The target is the RNA polymerase sigma-70 region 2 domain-containing protein from Deinococcus.

Target sequence: MIPTAIPSPCEEALRGLAAGQDDLRRCIETLTPMLFALAHRLHLPEERREAAVGDALSDIRQHCGQWPRTQLPAQVWVLAVARRRFLSSSAA

Starting antibody Fv, with its heavy (HC) and light (LC) chains each numbered sequentially: VH: EVQLVQSGAEVKKPGESLKISCKGSGYIFGAYVLGWVRQMPGKGLEWMGIIIVLEDETRYSPSFQGQVTISADKSISTAYLQWSSLKASDTAMYYCARILLQIDGKLYLDYWGQGTLVTVSS VL: QSVLTQPPSVSGAPGQRVTISCTGSSSNLRADNSVHWYQQLPGTAPKLLIYGNNKRPSGVPDRFSGSKSGTSASLAITGLQSEDEADYYCQSAERRSLYIVFGGGTKLTVL

The predicted pose of the binder on its target:
């Protein structure tokens, strides 16, 4: 298997967070557009999107230490975390 | 309920093009990964590739890289598998399946389409 | 090229227990990878039978069970019934590349 991934800004942000270097600003700047795009695609009410994205970012920060063991590409993992958060929020 | 409904059986000649479809319903299509599986007559399941629908990003099995094109149209919740020039060896059943990605790294096919039989013969 | 090895066939009489093995290598079926199983009844699409090594989706009878140890996984079927006659596939993933790896399949015959 040849290497299939060049490090992305998302991967760099997650690695920094997992290593204990708090790259929170870079993480927010990198992840927020994709999280809002997902919230839009999932039809979250507009008034709830900012809070939901914040919750997803908190989940990512809380669980990013687990991400390397998953071996998932960083963007795929981030979207999986966010999808779980957003779908659970819409279920009441 | 989650459903994946594929286009109908196809009978083609070598050299012809073909595009088959897989329409998802009962879930938010653009938020999931969808994949394609080939099953040649009397044979096992062969992984062909995936599309990460939200990002329009494809990954192919090495055996199928350059042989087929996987695409999706999010506006109609539909994924496609396409050949530019069919061969007799492309005769097979083709399944689409939704891939569930869990945050712990589990990656499996939780819902399958009914299959599209493609027959390529002179 | 990743390989998951299954026996080509297994058989058993009604009421008996059968097992189907799925063997990989440290590169494609590591201790931290999960194995999933699919049942394909004759003339039908595959369906998810077991996920996460040993979990059953809703609607799958508890006579189907899965396990994994090291680079080897096993599907067990107890109380064998004629309706269990099908092809069974194990599956893992190369998660970094998002490649799905299927075993070669096992035909179960009920005698």
């Amino acid at each position: 298997m040849i290497p299939t991934a060049i490090p992305s800004p998302c991967e760099e942000a997650l690695r920094g967070l997992a290593a204990g270097q708090d790259d929170l600003r870079r993480c927010i700047e990198t992840l927020t557009p994709m999280l809002f795009a997902l919230a839009h695609r999932l039809h979250l009410p507009e008034e709830r999107r900012e809070a939901a994205v914040g919750d997803a970012l908190s989940d990512i920060r809380q669980h990013c230490g687990q991400w390397p063991r998953t071996q998932l590409p960083a963007q795929v993992w981030v979207l999986a975390v966010a999808r779980r958060r957003f779908l659970s929020s819409s279920a009441a | 309920e989650v459903q994946l409904v594929q286009s109908g059986a196809e009978v083609k000649k070598p050299g012809e093009s073909l595009k088959i479809s897989c329409k998802g319903s009962g879930y938010i299509f653009g938020a999931y990964v969808l994949g394609w599986v080939r099953q040649m007559p009397g044979k096992g399941l062969e992984w062909m590739g995936i599309i990460i629908v939200l990002e329009d990003e494809t990954r192919y099995s090495p055996s199928f890289q350059g042989q087929v094109t996987i695409s999706a149209d999010k506006s109609i919740s539909t994924a496609y598998l396409q050949w530019s020039s069919l061969k007799a060896s492309d005769t097979a059943m083709y399944y689409c399946a939704r891939i569930l990605l869990q945050i712990d790294g589990k990656l499996y096919l939780d819902y399958w389409g009914q299959g599209t039989l493609v027959t390529v013969s002179s | 090229q990743s390989v998951l090895t299954q026996p080509p066939s297994v058989s058993g009489a009604p009421g008996q227990r059968v097992t189907i093995s799925c063997t990989g290598s440290s590169s494609n079926l590591r201790a931290d990878n999960s194995v999933h199983w699919y049942q394909q009844l004759p003339g039908t699409a595959p369906k998810l039978l077991i996920y996460g090594n040993n979990k059953r989706p809703s609607g799958v009878p508890d006579r189907f069970s899965g396990s994994k140890s090291g680079t080897s996984a096993s599907l067990a079927i107890t109380g064998l019934q004629s309706e269990d006659e099908a092809d069974y596939y194990c599956q893992s993933a190369e998660r970094r590349s998002l490649y799905i790896v299927f075993g070669g399949g096992t035909k179960l015959t009920v005698l």

All structures and binding effects described here were predicted by computer, and none was measured at the bench.

The first candidate was LC R96Y/L98Y, in CDR-L3. LC R96 shared a backbone-to-backbone hydrogen bond with target Q71 and sat near the like-charged target R15, while LC L98 rested against target P73. The pair gave a predicted loss against the starting design and was dropped. The antibody could no longer be placed reliably on the target. Two tyrosines may have been too bulky for this loop, though neither swap can be blamed alone.

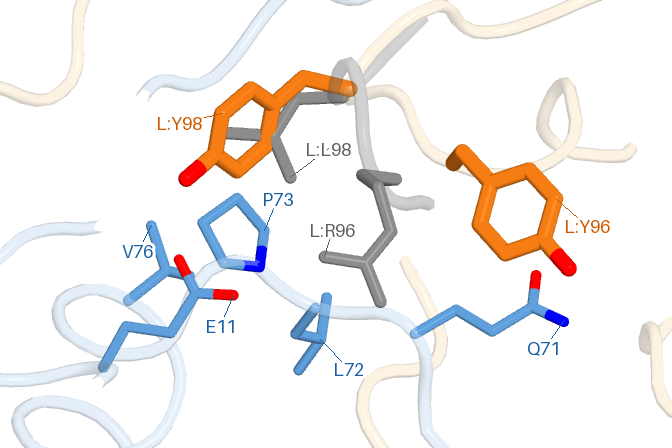
LC R96Y/L98Y overlaid on the earlier pose near target Q71, L72 and P73, with old side chains gray, new ones orange and target residues blue. These views use one predicted model apiece and draw its polar contacts as dashes; only those that persist from model to model count as bonds in the text.

HC D104R reversed the charge of a CDR-H3 aspartate that only grazed target T70. The result was a predicted loss, so the starting design stayed. No dependable binding pose emerged. One possibility is that a long, positive side chain sat poorly beside a stretch of target that already carries R69.

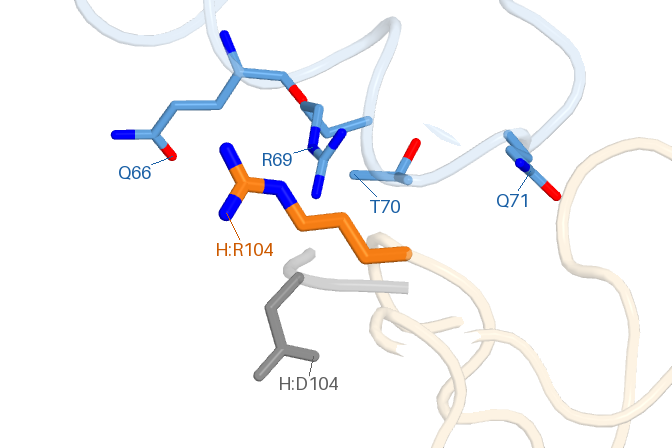
HC D104R overlaid on the earlier pose, with target Q66, R69, T70 and Q71.

In the same loop, HC L101Q replaced a leucine that lay against target L72 and V76 and hydrogen-bonded through its backbone to target R83. This candidate was set aside as a predicted loss. Its placement was uncertain, but a polar amide is plausibly a poor partner for two hydrophobic side chains, since burying it costs hydrogen bonds to water.

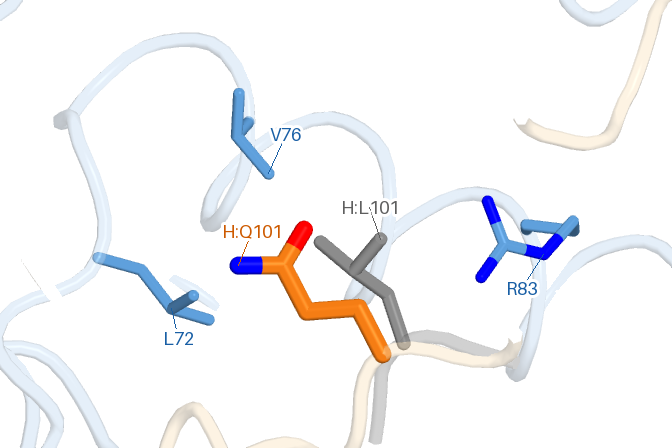
HC L101Q superimposed on the earlier pose, with target L72, V76 and R83.

HC G105A/LC R30S changed two peripheral residues. The CDR-H3 glycine brushed target T70 and L72, and the CDR-L1 arginine just reached target Q71. Together the swaps produced a predicted loss, and neither was kept. The complex had no trustworthy pose. Glycine allows backbone shapes that alanine resists, which might have mattered, but removing the arginine could equally have been responsible.

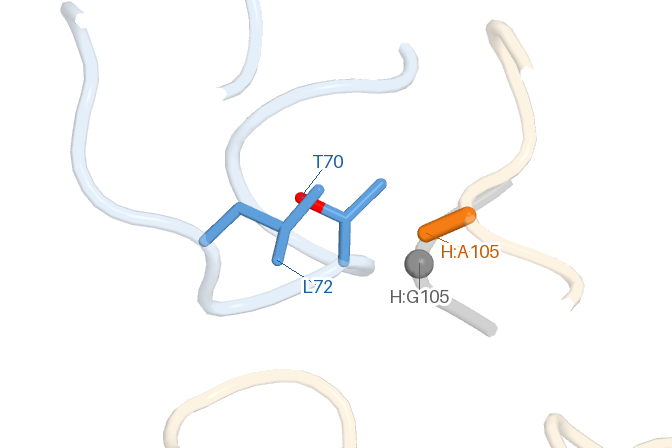
HC G105A beside target T70 and L72.

HC L101V shortened the leucine facing target L72 and V76. It brought a predicted gain and became the best design so far. Valine kept both contacts and the backbone hydrogen bond to target R83. In CDR-H2, HC I52 now met target V76 and HC E57 hydrogen-bonded to target Q75, while HC E55 left target L79. A compact, beta-branched side chain may have let the loops settle better while keeping this spot hydrophobic.

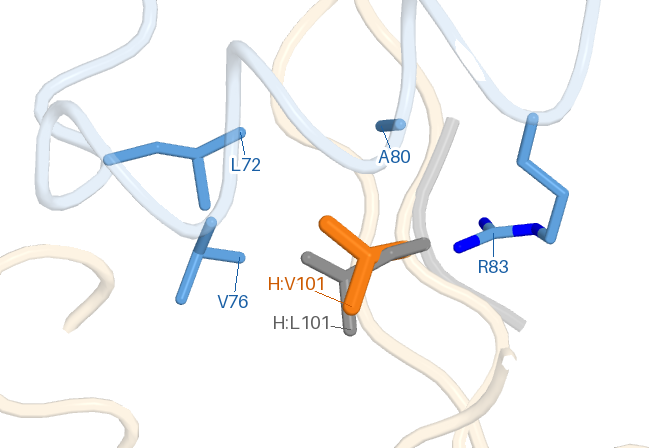
HC L101V among target L72, V76, A80 and R83.

On that background, HC V33F enlarged a CDR-H1 valine that had no consistent contact with the target. The predicted gain was large, and the swap was carried forward. The phenylalanine reached target V76 and L79, probably covering hydrophobic helix surface that valine was too short to touch. LC R95 also gained a hydrogen bond to target Q71. These additions apparently outweighed losing the HC A31 backbone bond to target R83 and the HC I52 contact with target V76.

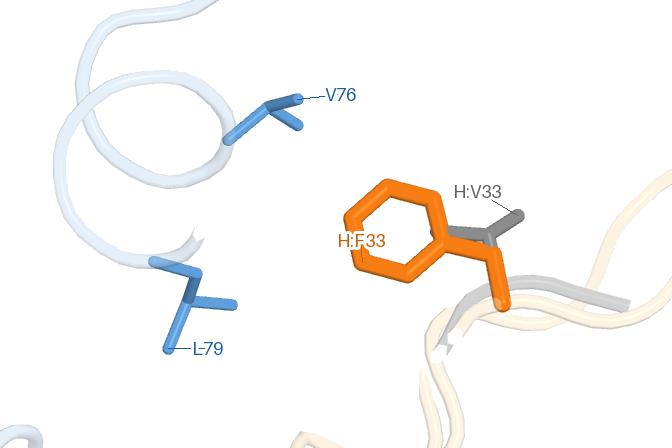
HC V33F with target V76 and L79.

HC Q102P altered a CDR-H3 glutamine that made only glancing contact with target L72 and A80. A large predicted loss followed, and the glutamine stayed. No reliable pose was found. Both neighbors used their backbones to hydrogen-bond to the target, HC V101 to R83 and HC I103 to W77, so proline's rigid ring and missing amide hydrogen may have disturbed an important stretch of main chain.

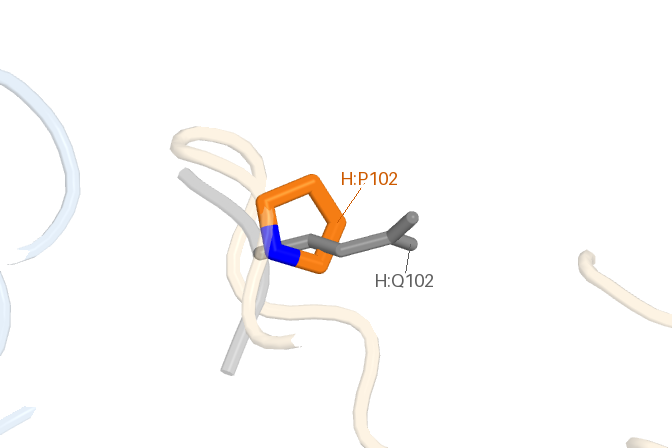
HC Q102P, with no target residue near enough to draw.

LC R96F replaced an arginine that, in the best design so far, both leaned on target Q71 and shared a backbone hydrogen bond with it. This candidate was discarded after a large predicted loss. Its binding geometry could not be resolved. With LC L98 untouched, the result suggested that an aromatic ring at LC 96 was costly by itself.

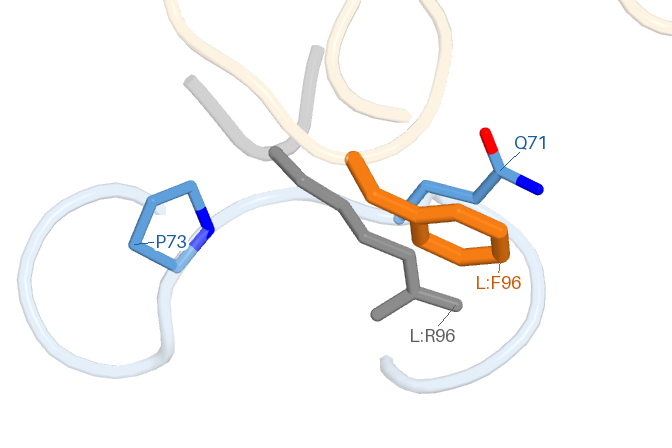
LC R96F overlaid on the earlier pose, beside target Q71 and P73.

Next door, LC R95G removed a side chain that hydrogen-bonded to the backbone of target T70 and both bonded to and lay along target Q71. It came out as a predicted loss and was not kept. Glycine only skimmed target T70 through P73. The missing side-chain contacts were the likely cause, perhaps along with a floppier loop.

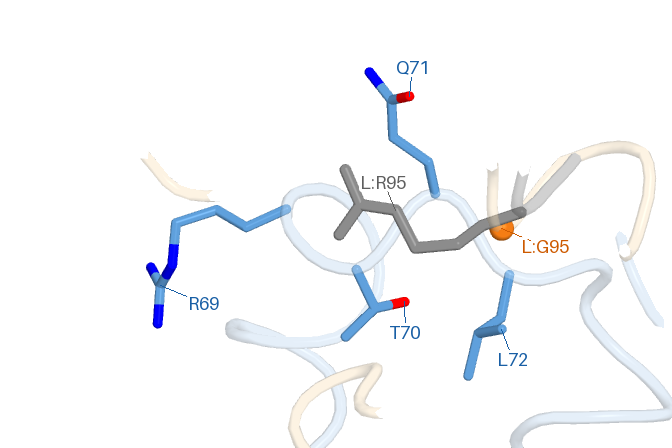
LC R95G near target R69, T70, Q71 and L72.

LC R96W put the largest aromatic side chain in place of the arginine resting on target Q71. The prediction was a loss, leaving the best design so far unchanged. Tryptophan preserved the backbone bond to target Q71 but moved its packing to target L72 and P73. Those contacts do not readily explain the loss, although a flexible, polar residue may suit this position better than any of the rings tried.

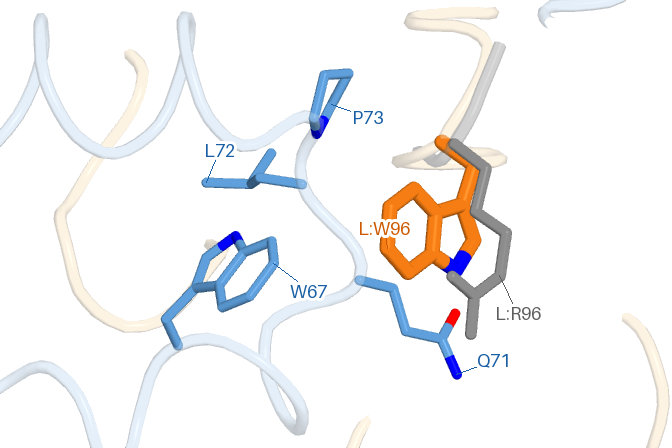
LC R96W with target W67, Q71, L72 and P73.

HC Q102W added bulk at the glutamine lying just within reach of target L72 and A80. It registered a predicted loss and was dropped. Tryptophan made the same faint contacts, so the interface offered no clear explanation. As with proline, the cost may have been in the shape of CDR-H3.

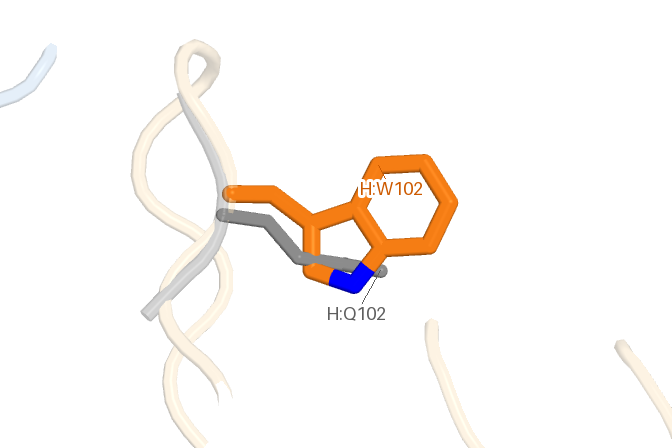
HC Q102W, with no target residue within drawing range.

HC D104F exchanged the aspartate at the edge of target T70 for a hydrophobic ring. The predicted loss was large, and aspartate was retained. Phenylalanine merely grazed target Q66, T70 and R84. Elsewhere, target L79 lost contact with HC F33 and met HC L54, and HC E55 engaged target Q75, hinting at a shifted interface. Since arginine also fared poorly here, the loop may prefer a small or acidic residue.

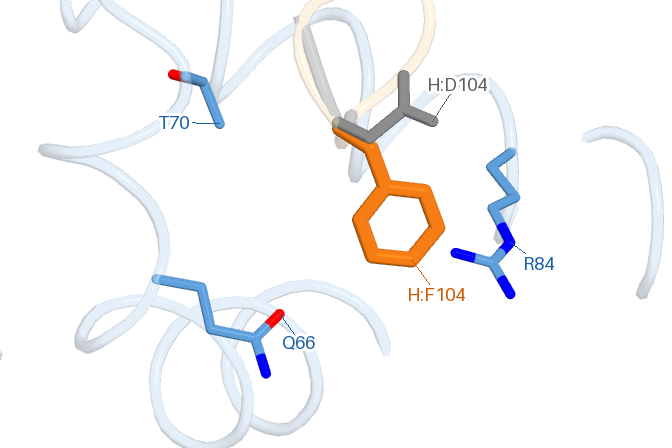
HC D104F near target Q66, T70 and R84.

HC I28K/LC R95K introduced a lysine on each chain. The CDR-H1 isoleucine had sat against target R41 and L42, and the CDR-L3 arginine had hydrogen-bonded to target T70 and Q71. With a predicted gain, this became the best design so far. HC K28 hydrogen-bonded to the backbone of target L42 and touched target L87. LC K95 gave up the arginine's hydrogen bonds but lay against target Q71 and L72, and HC I103 picked up target H63. Target L42 lies at a helix end, where an exposed carbonyl could be a good partner for lysine.

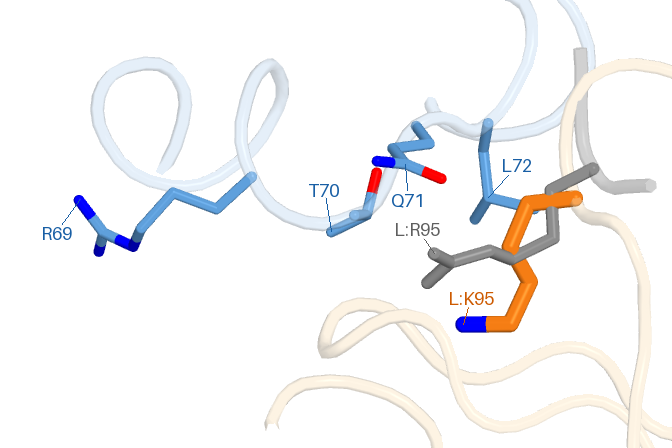
LC R95K beside target R69, T70, Q71 and L72.

LC K95R reverted the lysine lying against target Q71 and L72 while retaining HC K28. Predicted binding was essentially unchanged, so LC K95 stayed. Arginine recovered its hydrogen bonds to target T70 and Q71 without any net benefit. Either long, basic side chain seemed to serve, which pointed to HC I28K as the main source of the preceding gain.

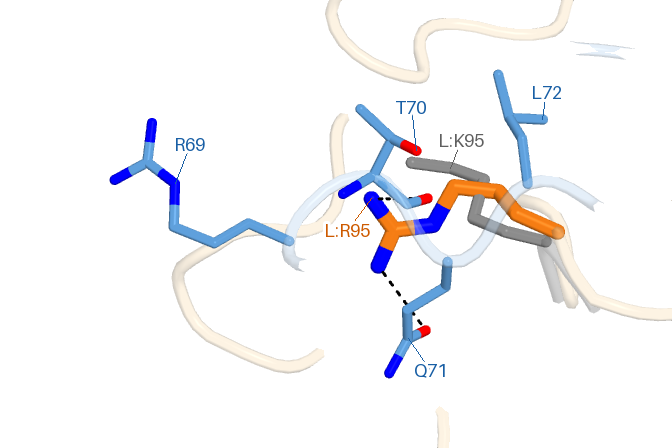
LC K95R with target R69, T70, Q71 and L72.

HC V101I added one carbon to the valine, which at this stage touched target L72 and held its backbone bond to target R83. The prediction came out about level, and valine remained. Isoleucine contacted target L72 and V76 but lacked that backbone bond, while LC R30 gained a hydrogen bond to target Q71. These changes may have canceled out, consistent with a position that accepts either beta-branched hydrophobic residue.

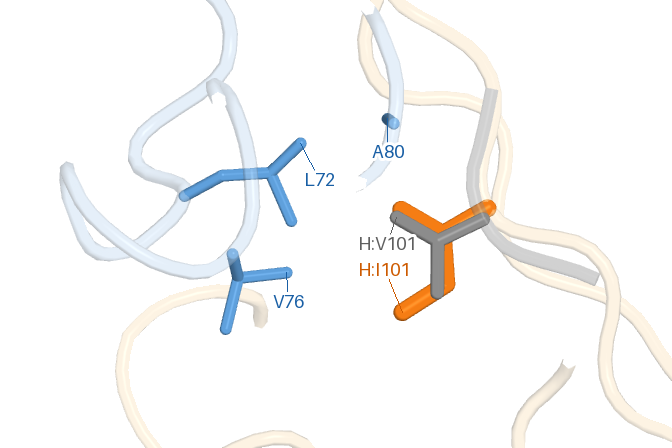
HC V101I among target L72, V76 and A80.

HC R98V replaced an arginine at the base of CDR-H3 that made no lasting contact with the target. It caused a large predicted loss and was rejected. Valine made no lasting contact either, yet the interface rearranged. HC K28 lost its bond to target L42, and HC A31 and Y32 came away from target R83, which formed a salt bridge with HC E55. New contacts from HC V101 to target A80 and HC L107 to target L72 did not compensate. The arginine probably supported the loops from within the antibody.

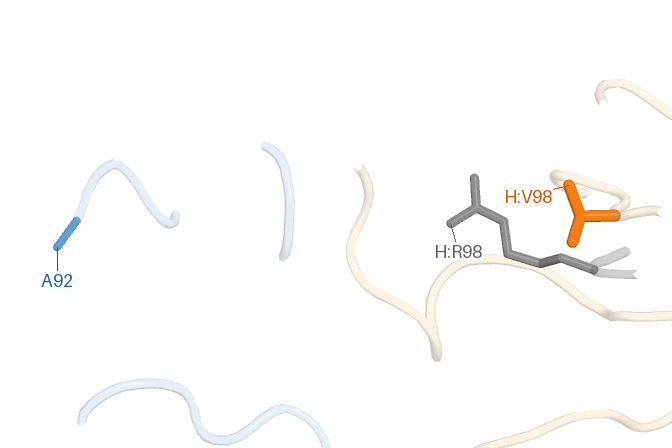
HC R98V with target A92.

The best design overall carried HC I28K/V33F/L101V and LC R95K. It showed a large predicted gain over the start, with moderate confidence in the modelled interface.

Final sequence: VH: EVQLVQSGAEVKKPGESLKISCKGSGYKFGAYFLGWVRQMPGKGLEWMGIIIVLEDETRYSPSFQGQVTISADKSISTAYLQWSSLKASDTAMYYCARILVQIDGKLYLDYWGQGTLVTVSS VL: QSVLTQPPSVSGAPGQRVTISCTGSSSNLRADNSVHWYQQLPGTAPKLLIYGNNKRPSGVPDRFSGSKSGTSASLAITGLQSEDEADYYCQSAEKRSLYIVFGGGTKLTVL

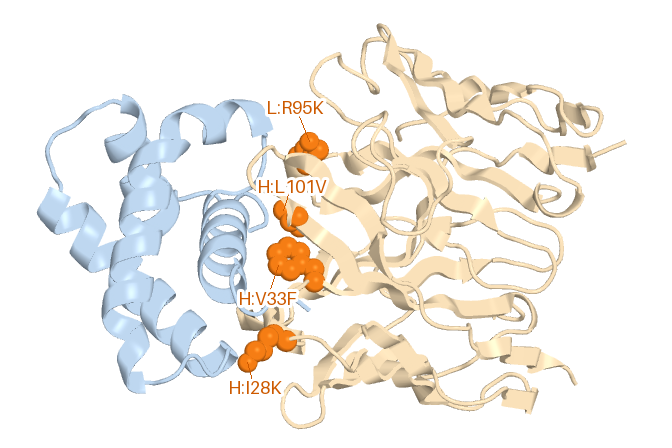
The whole final complex, with the target pale blue, the binder pale orange and side chains that differ from the start as orange spheres.

For this target, the predictions favored hydrophobic coverage of L72 and the helix running through V76 and A80. That meant phenylalanine at HC 33 and valine or isoleucine at HC 101. HC I103 lay against target H63, A80, V81 and R84, HC Y32 against target R83, and HC L54 against target L38 and R41, though these binder positions were never varied. Backbone hydrogen bonds from CDR-H3 to target W77 and R83 completed the core.

Around that core, the predictions favored long, basic side chains: lysine at HC 28 for the backbone of target L42, and lysine or arginine at LC 95 with arginine at LC 96 for the loop around target Q71. They disfavored aromatics at LC 96, glycine at LC 95 and glutamine at HC 101. They also favored leaving HC R98, Q102 and D104 alone, since every swap tried there brought a predicted loss even though those residues had little or no contact with the target.